Minibinder design against an Actinomycetes N-acetyltransferase

Target N-acetyltransferase (possibly one domain of the protein): MTFDFIEKRPGPGDQVIWFPFAENNDFSPSWWDYRSIDGVKSYTLLEVHQGEVEVARIELDPGVVIDHYLGTPALGNTALEIELIEVAESHRRRGIGTKIIRALASRYPKRRLLAFSEEADDFWASLGWTRHDHPEGPQLNRPLFIQPAAGV

Starting minibinder, 73 residues: MKRIKAIFEDSRGREYVIEARDPDEFREKYHDLIEEILEDRDDISNDDLSSLVDFFMSELREFRKHWPRFLRR

Backbone model:
Amino acid sequence: MTFDFIEKRPGPGDQVIWFPFAENNDFSPSWWDYRSIDGVKSYTLLEVHQGEVEVARIELDPGVVIDHYLGTPALGNTALEIELIEVAESHRRRGIGTKIIRALASRYPKRRLLAFSEEADDFWASLGWTRHDHPEGPQLNRPLFIQPAAGV
Amino acid sequence: MKRIKAIFEDSRGREYVIEARDPDEFREKYHDLIEEILEDRDDISNDDLSSLVDFFMSELREFRKHWPRFLRR
Repeated sequence: MTFDFIEKRPGPGDQVIWFPFAENNDFSPSWWDYRSIDGVKSYTLLEVHQGEVEVARIELDPGVVIDHYLGTPALGNTALEIELIEVAESHRRRGIGTKIIRALASRYPKRRLLAFSEEADDFWASLGWTRHDHPEGPQLNRPLFIQPAAGV
Repeated sequence: MKRIKAIFEDSRGREYVIEARDPDEFREKYHDLIEEILEDRDDISNDDLSSLVDFFMSELREFRKHWPRFLRR
């Protein structure tokens, strides 16, 4: 199963702000809204395609800070947060989310992927990612899951 | 039930307010606010609009990150 990752960028007609994703009934319209053009330094937006079909949307944050969580490794500029991932509603089956994350990891081999779990602890754990809790506890703050180091 | 109120003040002192009970309501109001601003685009500077968007998106992200945790308290 092969995925194409298409980075969304502002077009020539976009001024100051832009609306990165076309309306699509398979995705929540309220999750994929206006962003500033200057802010593109602080996020990367990906359309995920399988053939000609859009199967997922991903937002990445390369500037994430994690040193306030317990036991985290010192990742520096290698840290790359998956801020949002939404699988198209019609494709939410057969472990497609897992396959997309594995493909994403292959796209960023020099980065360490991580995510703050939002009601998805079992999913992130099933990838073999390591759980780190906030010092105030998981009842107040989402657990952090970090991709294992390569070749350790 | 806890409401979150976010206020952005532009360089001319005009206030923009989003008050919401949950992140979905916040995002709806954000979208409507931006659409309203775009209808009178010349009323706001480029720098103020960019800052406004960055501010409210940052507030939404923080609200979203902590939303399930607040409900469990």

The site combined a target loop carrying D33, Y34, R35 and S36 with the hydrophobic V16 and I17, the helical S30 and W31, and the acidic strand residues E59 and E83. The binder's first helix lay against target D33 and Y34, while its second ran from target V16 toward R142. All structures and binding effects here were model predictions, and experiments might show otherwise.

Step 1. The mutations were R27K, R72Q and R73K. Binder R27 had rested on target S30, R72 had grazed target E119, and R73 had made no lasting contact. Predicted binding was weaker, so the starting design remained the running best. K27 hydrogen-bonded to target S30 and reached W31, while Q72 and K73 stayed clear of the target. The binder shifted and its H31 left target F19, but the contacts gave no clear cause for the decline.

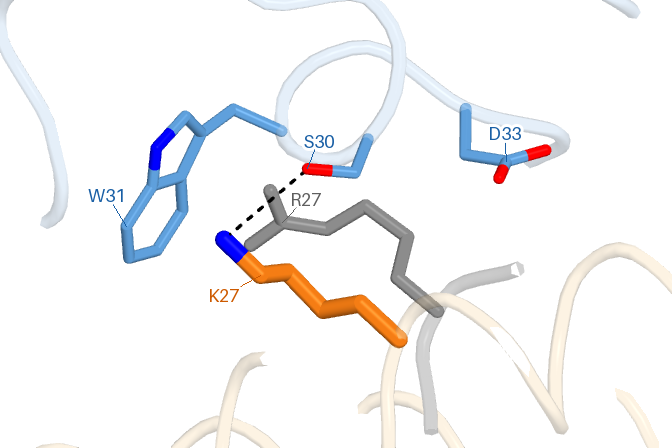
R27K beside target S30, W31 and D33, with the old side chain gray, the new one orange and target residues blue. Throughout, dashed lines are the polar contacts of just the one model drawn; the text goes by what most predictions agree on, which may be fewer bonds.

Step 2. Y30L and I34E changed two first-helix residues that lay against target Y34. Binder Y30 had also touched target D33 and hydrogen-bonded to the Y34 backbone. Predicted binding was much weaker, and the pair was dropped. The binder moved, L30 lost hold of the target, and E34 sat close to target D33. Leucine cannot make tyrosine's side-chain hydrogen bond, and neighboring carboxylates repel, so either mutation could have hurt.

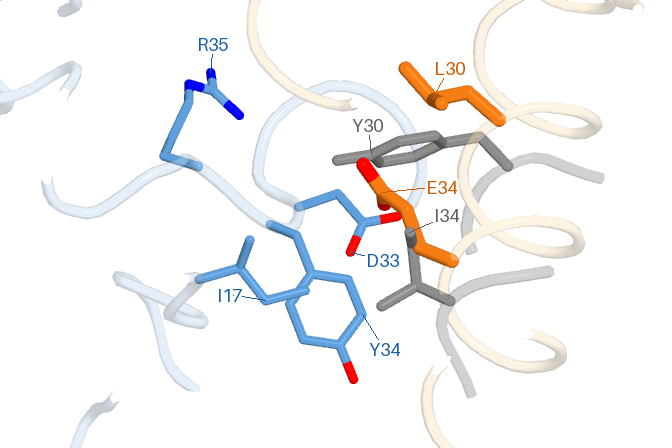
I34E and Y30L with target I17, D33, Y34 and R35.

Step 3. E35Y came with D54E. Binder E35 had contacted and hydrogen-bonded to target Y34, and D54 had hydrogen-bonded to target S36. The result was far weaker predicted binding, and neither was kept. In a shifted arrangement, Y35 made no stable contact. E54 kept the bond to target S36, but the longer side chain brought its charge near target D38, a plausible source of repulsion.

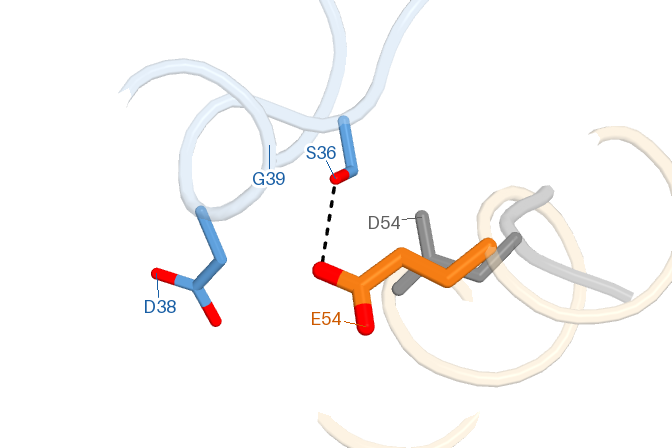
D54E with target S36, D38 and G39.

Step 4. This step combined E35F, K65D and R73W. Binder E35 had bonded to target Y34, K65 had sat near the similarly charged target R142, and R73 had been free. Predicted binding was much weaker, and the running best stood. The model could not place this variant reliably, which left no contacts to explain the result.

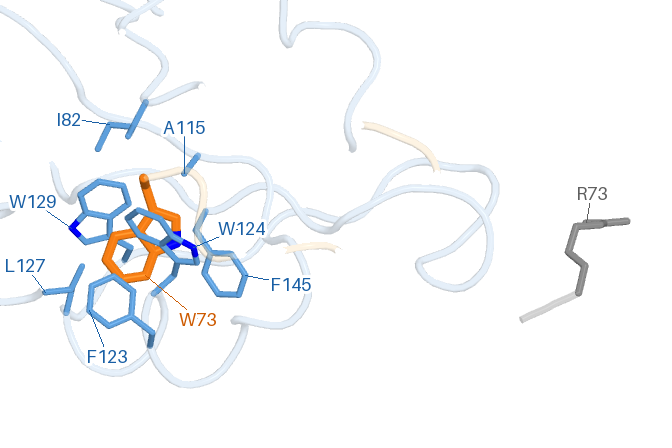
R73W, laid onto the earlier design's pose, with target I82, A115, F123, W124, L127, W129 and F145.

Step 5. S50Q, R64K and K65Y all fell in the second helix. Binder S50 had only brushed target V16, S36 and D38, R64 had leaned on target W31, and K65 had been near target R142. The variant was predicted to bind more weakly and was set aside. As the binder shifted, Q50 hydrogen-bonded to the target D38 backbone, K64 bonded to target S28 and S30, and Y65 lay against target W31 and R142. These apparent gains did not account for the outcome.

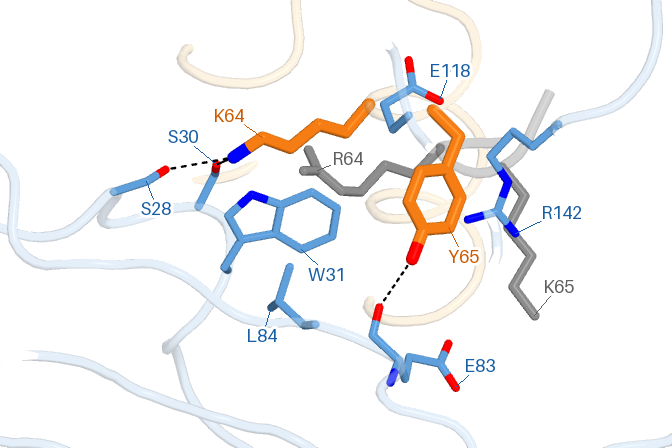
R64K and K65Y with target S28, S30, W31, E83, L84, E118 and R142.

Step 6. I34L and R69E were tried with S50Q. Binder I34 had touched target Y34, S50 had skimmed the surface around target D38, and R69 had held no persistent contact. Predicted binding came out weaker, so the starting design stayed. L34 still met target Y34, Q50 rested on target D38, and E69 remained unengaged. Nothing in these contacts explained the loss.

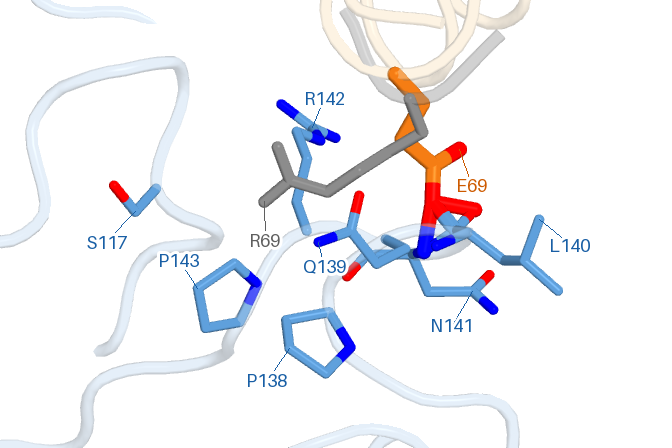
R69E with target S117, P138, Q139, L140, N141, R142 and P143.

Step 7. S50Q was joined by W67P and P68G at the start of the third helix. Binder S50 had lightly touched the target, W67 had no regular partner, and P68 had grazed target E119. Predicted binding was stronger, and all three mutations entered the running best. The binder repositioned, with Q50 against target D38 and P67 against target R142. Backbone hydrogen bonds joined binder G68 to target L140 and binder R64 and K65 to target R142, and K65 also reached target F116. Moving the proline probably let this stretch lie along the target loop, since glycine has the backbone NH that proline lacks, though no mutation was tested alone.

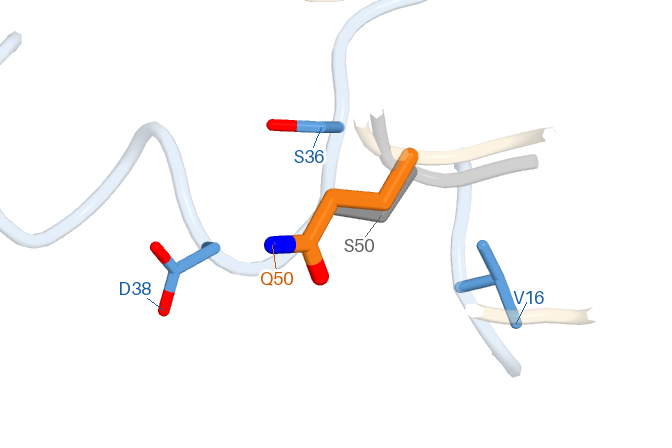
S50Q with target V16, S36 and D38.

Step 8. The next set was Y30R, Q50S and M57R. Binder Y30 had lain on target D33 and Y34, Q50 on target D38, and M57 on target R35. Predicted binding was about the same, and the step 7 design was retained. R30 formed a salt bridge with target D33 and kept the bond to the Y34 backbone, while S50 made only slight contact. R57 paired with target E59 but sat near target R35, and binder R61 traded target E59 for D61 and E81. Gains and losses may have canceled.

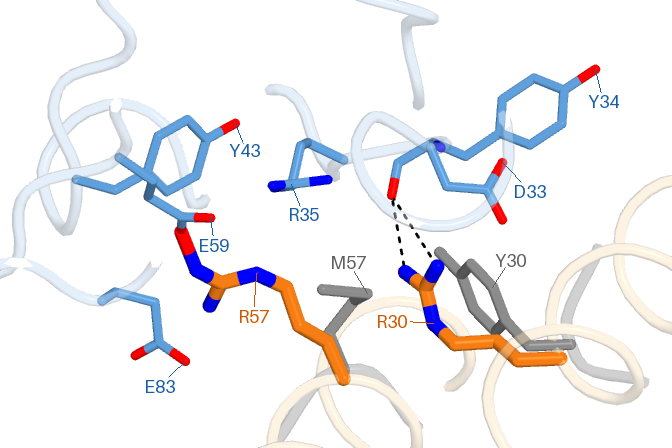
Y30R and M57R with target D33, Y34, R35, Y43, E59 and E83.

Step 9. H31R, V53I and K65Y were introduced together. Binder H31 had hydrogen-bonded to target D33, and V53 had nestled against target I17, R35 and S36. Binder K65 had by now formed salt bridges with target E81 and E83. Predicted binding was far weaker, and the set was discarded. No dependable placement emerged. Removing the lysine's charge or crowding the valine's site were possible causes, but there were no contacts to check.

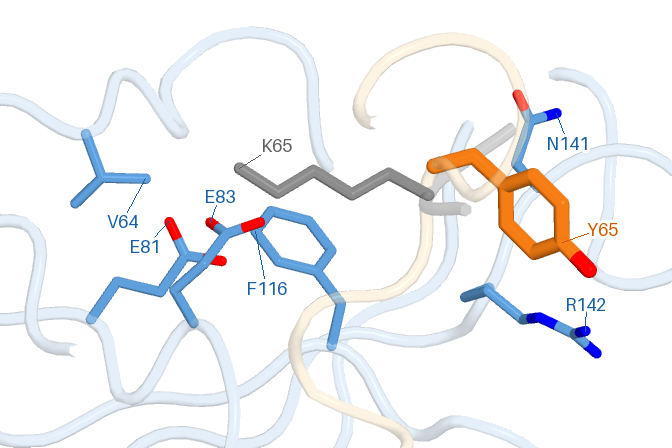
K65Y, laid onto the earlier design's pose, with target V64, E81, E83, F116, N141 and R142.

Step 10. The mutations were E35F, R64K and G68Y. Binder E35 had bonded to target Y34, R64 had bridged target E83 and E118 while touching W31 and L84, and G68 had bonded to the target L140 backbone. Predicted binding hardly changed, and the running best stayed. F35 rested on target Y34, K64 preserved the salt bridges, and Y68 kept the backbone bond while lying against target L140. This suggested that position 35 did not need its hydrogen bond, that lysine could supply the charge at 64, and that 68 had room for a side chain.

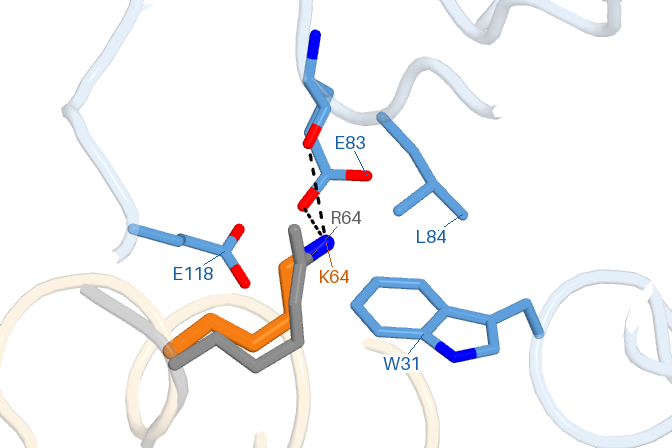
R64K with target W31, E83, L84 and E118.

Step 11. Y30R was paired with R61S. Binder Y30 had contacted target D33 and Y34, while R61 had engaged target Y43, E59 and E83, close to the positive R35. This gave stronger predicted binding and became the running best. R30 made a salt bridge to target D33 and kept the Y34 backbone bond, although it too approached target R35. S61 hydrogen-bonded to target E83, and binder E28 gained a bond to target S30. The new charge pair was a likely contributor, but the two mutations were not separated.

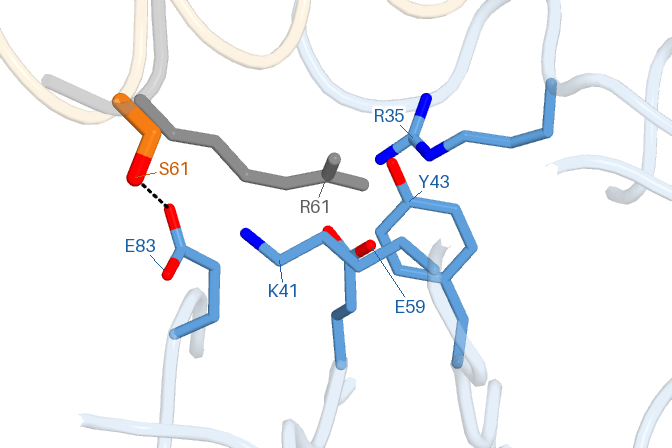
R61S with target R35, K41, Y43, E59 and E83.

Step 12. H66L and G68V altered the turn into the third helix. Binder H66 had lain against target Y69 and hydrogen-bonded to N141, and G68 had bonded to the target L140 backbone. Predicted binding became much weaker, so the step 11 design stood. Both hydrogen bonds vanished as the binder shifted, leaving L66 just touching target R142 and V68 against target Q139. Binder R64 also lost its salt bridge to target E83. Since tyrosine had fit at 68, the loss of histidine or valine's branching near the backbone seemed likelier causes than size.

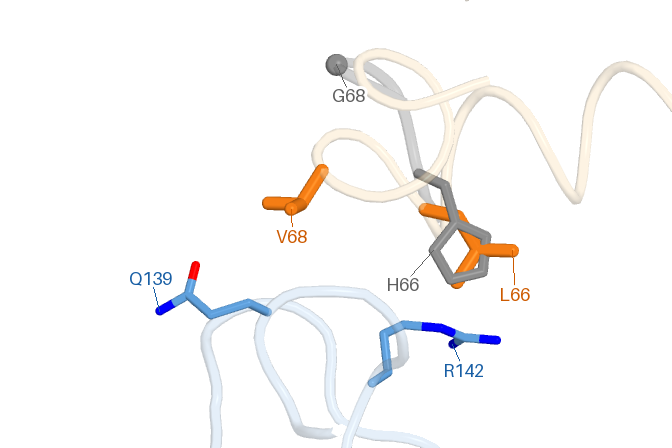
H66L and G68V with target Q139 and R142, the old binder laid onto the new pose.

Step 13. K29I and I34M were combined with the reversion S61R. Binder K29 had no sustained contact, I34 had touched target Y34, and S61 had bonded to target E83. Predicted binding was stronger, and all three were carried forward. I29 stayed off the target and M34 lay on target Y34. R61 bonded to target Y43 and bridged E59 and E83, despite the nearby R35. Binder R30 engaged target Y34 more closely as binder E35 let go of it. The restored salt bridges and the flexible methionine may both have helped, and step 11's gain now looked less likely to have come from serine.

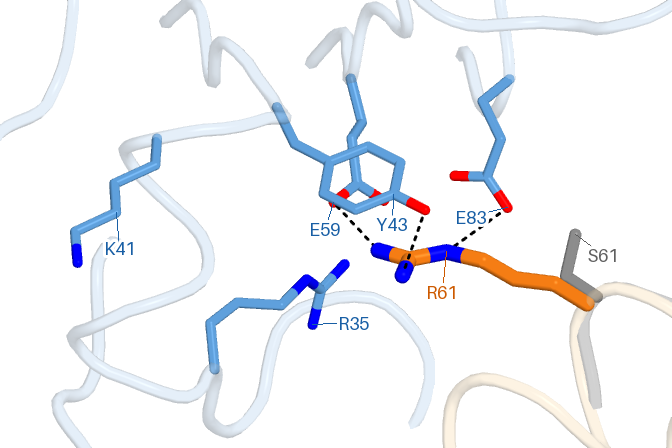
S61R with target R35, K41, Y43, E59 and E83.

Step 14. P67F and R72K changed third-helix residues that had rested on target R142 and L140, respectively. The model predicted weaker binding, and the step 13 design was kept. F67 and K72 each only brushed target L140, and farther away binder R30 lost its salt bridge to target D33. Proline's compact, rigid ring may have suited the spot beside target R142 better than a large aromatic group.

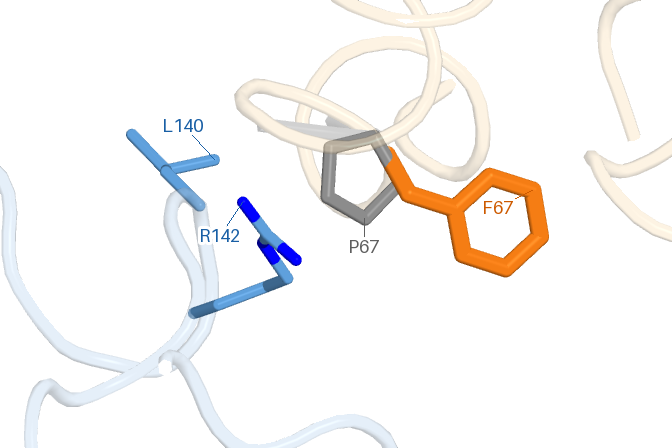
P67F with target L140 and R142.

Step 15. G68A and R72Q both faced target L140, where binder G68 had made a backbone hydrogen bond and R72 a side-chain contact. Predicted binding was essentially unchanged, and neither was adopted. A68 touched target L140 without the backbone bond, Q72 barely reached it, and binder R69 moved against it. The new contacts perhaps made up for the lost ones.

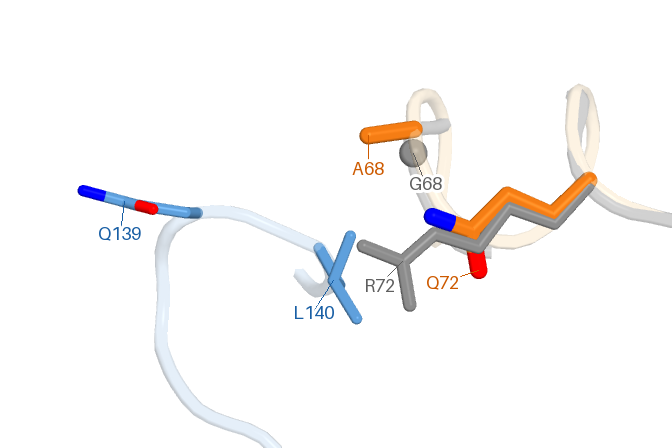
G68A and R72Q with target Q139 and L140.

Step 16. This step made R30E, Q50I and R64H. Binder R30 had engaged target D33 and Y34, Q50 had hydrogen-bonded to target D38, and R64 had bridged target E83 and E118. Predicted binding was weaker, leaving the running best in place. E30 still bonded to target Y34, but binder R27 took over the pairing with target D33. I50 lay across target V16, S36, I37 and D38, and the largely neutral H64 bonded to target E118 without either salt bridge. Losing positive charge beside these acidic residues probably outweighed the added hydrophobic contact.

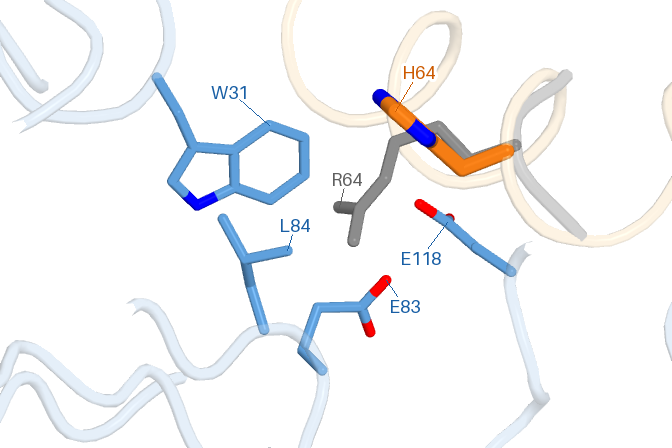
R64H with target W31, E83, L84 and E118.

The best design overall came from step 13. It differed from the start by K29I, Y30R, I34M, S50Q, W67P and P68G, and had much stronger predicted binding and a confidently modelled interface.

Final minibinder: MKRIKAIFEDSRGREYVIEARDPDEFREIRHDLMEEILEDRDDISNDDLQSLVDFFMSELREFRKHPGRFLRR

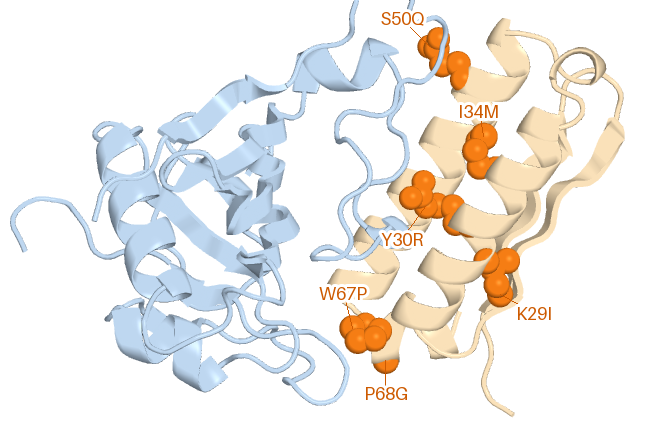
The whole final complex, with the target pale blue, the binder pale orange and side chains that differ from the start as orange spheres.

The predictions favored positive side chains opposite the target's acidic residues: binder R30 at target D33, R61 at E59 and E83, R64 at E83 and E118, K65 at E81, and R69 at E136. Lysine appeared workable at 64. Hydrophobic binder residues covered the rest of the main face, with M34 on target Y34, L38, L49 and V53 around target V16 and I17, and M57 along target R35. Binder H31, Q50 and D54 supplied hydrogen bonds to target D33, D38 and S36, respectively.

The predictions also favored a binder backbone running along target L140 to R142, with histidine at 66, proline at 67 and glycine at 68, where alanine and tyrosine seemed tolerated. They disfavored variants with glutamate at binder 30, 34 or 54, near target D33 or D38, as well as those that gave up the positive charge at 64 or 65 or replaced H66 or P67. Because mutations always came in groups, each of these preferences remained an inference.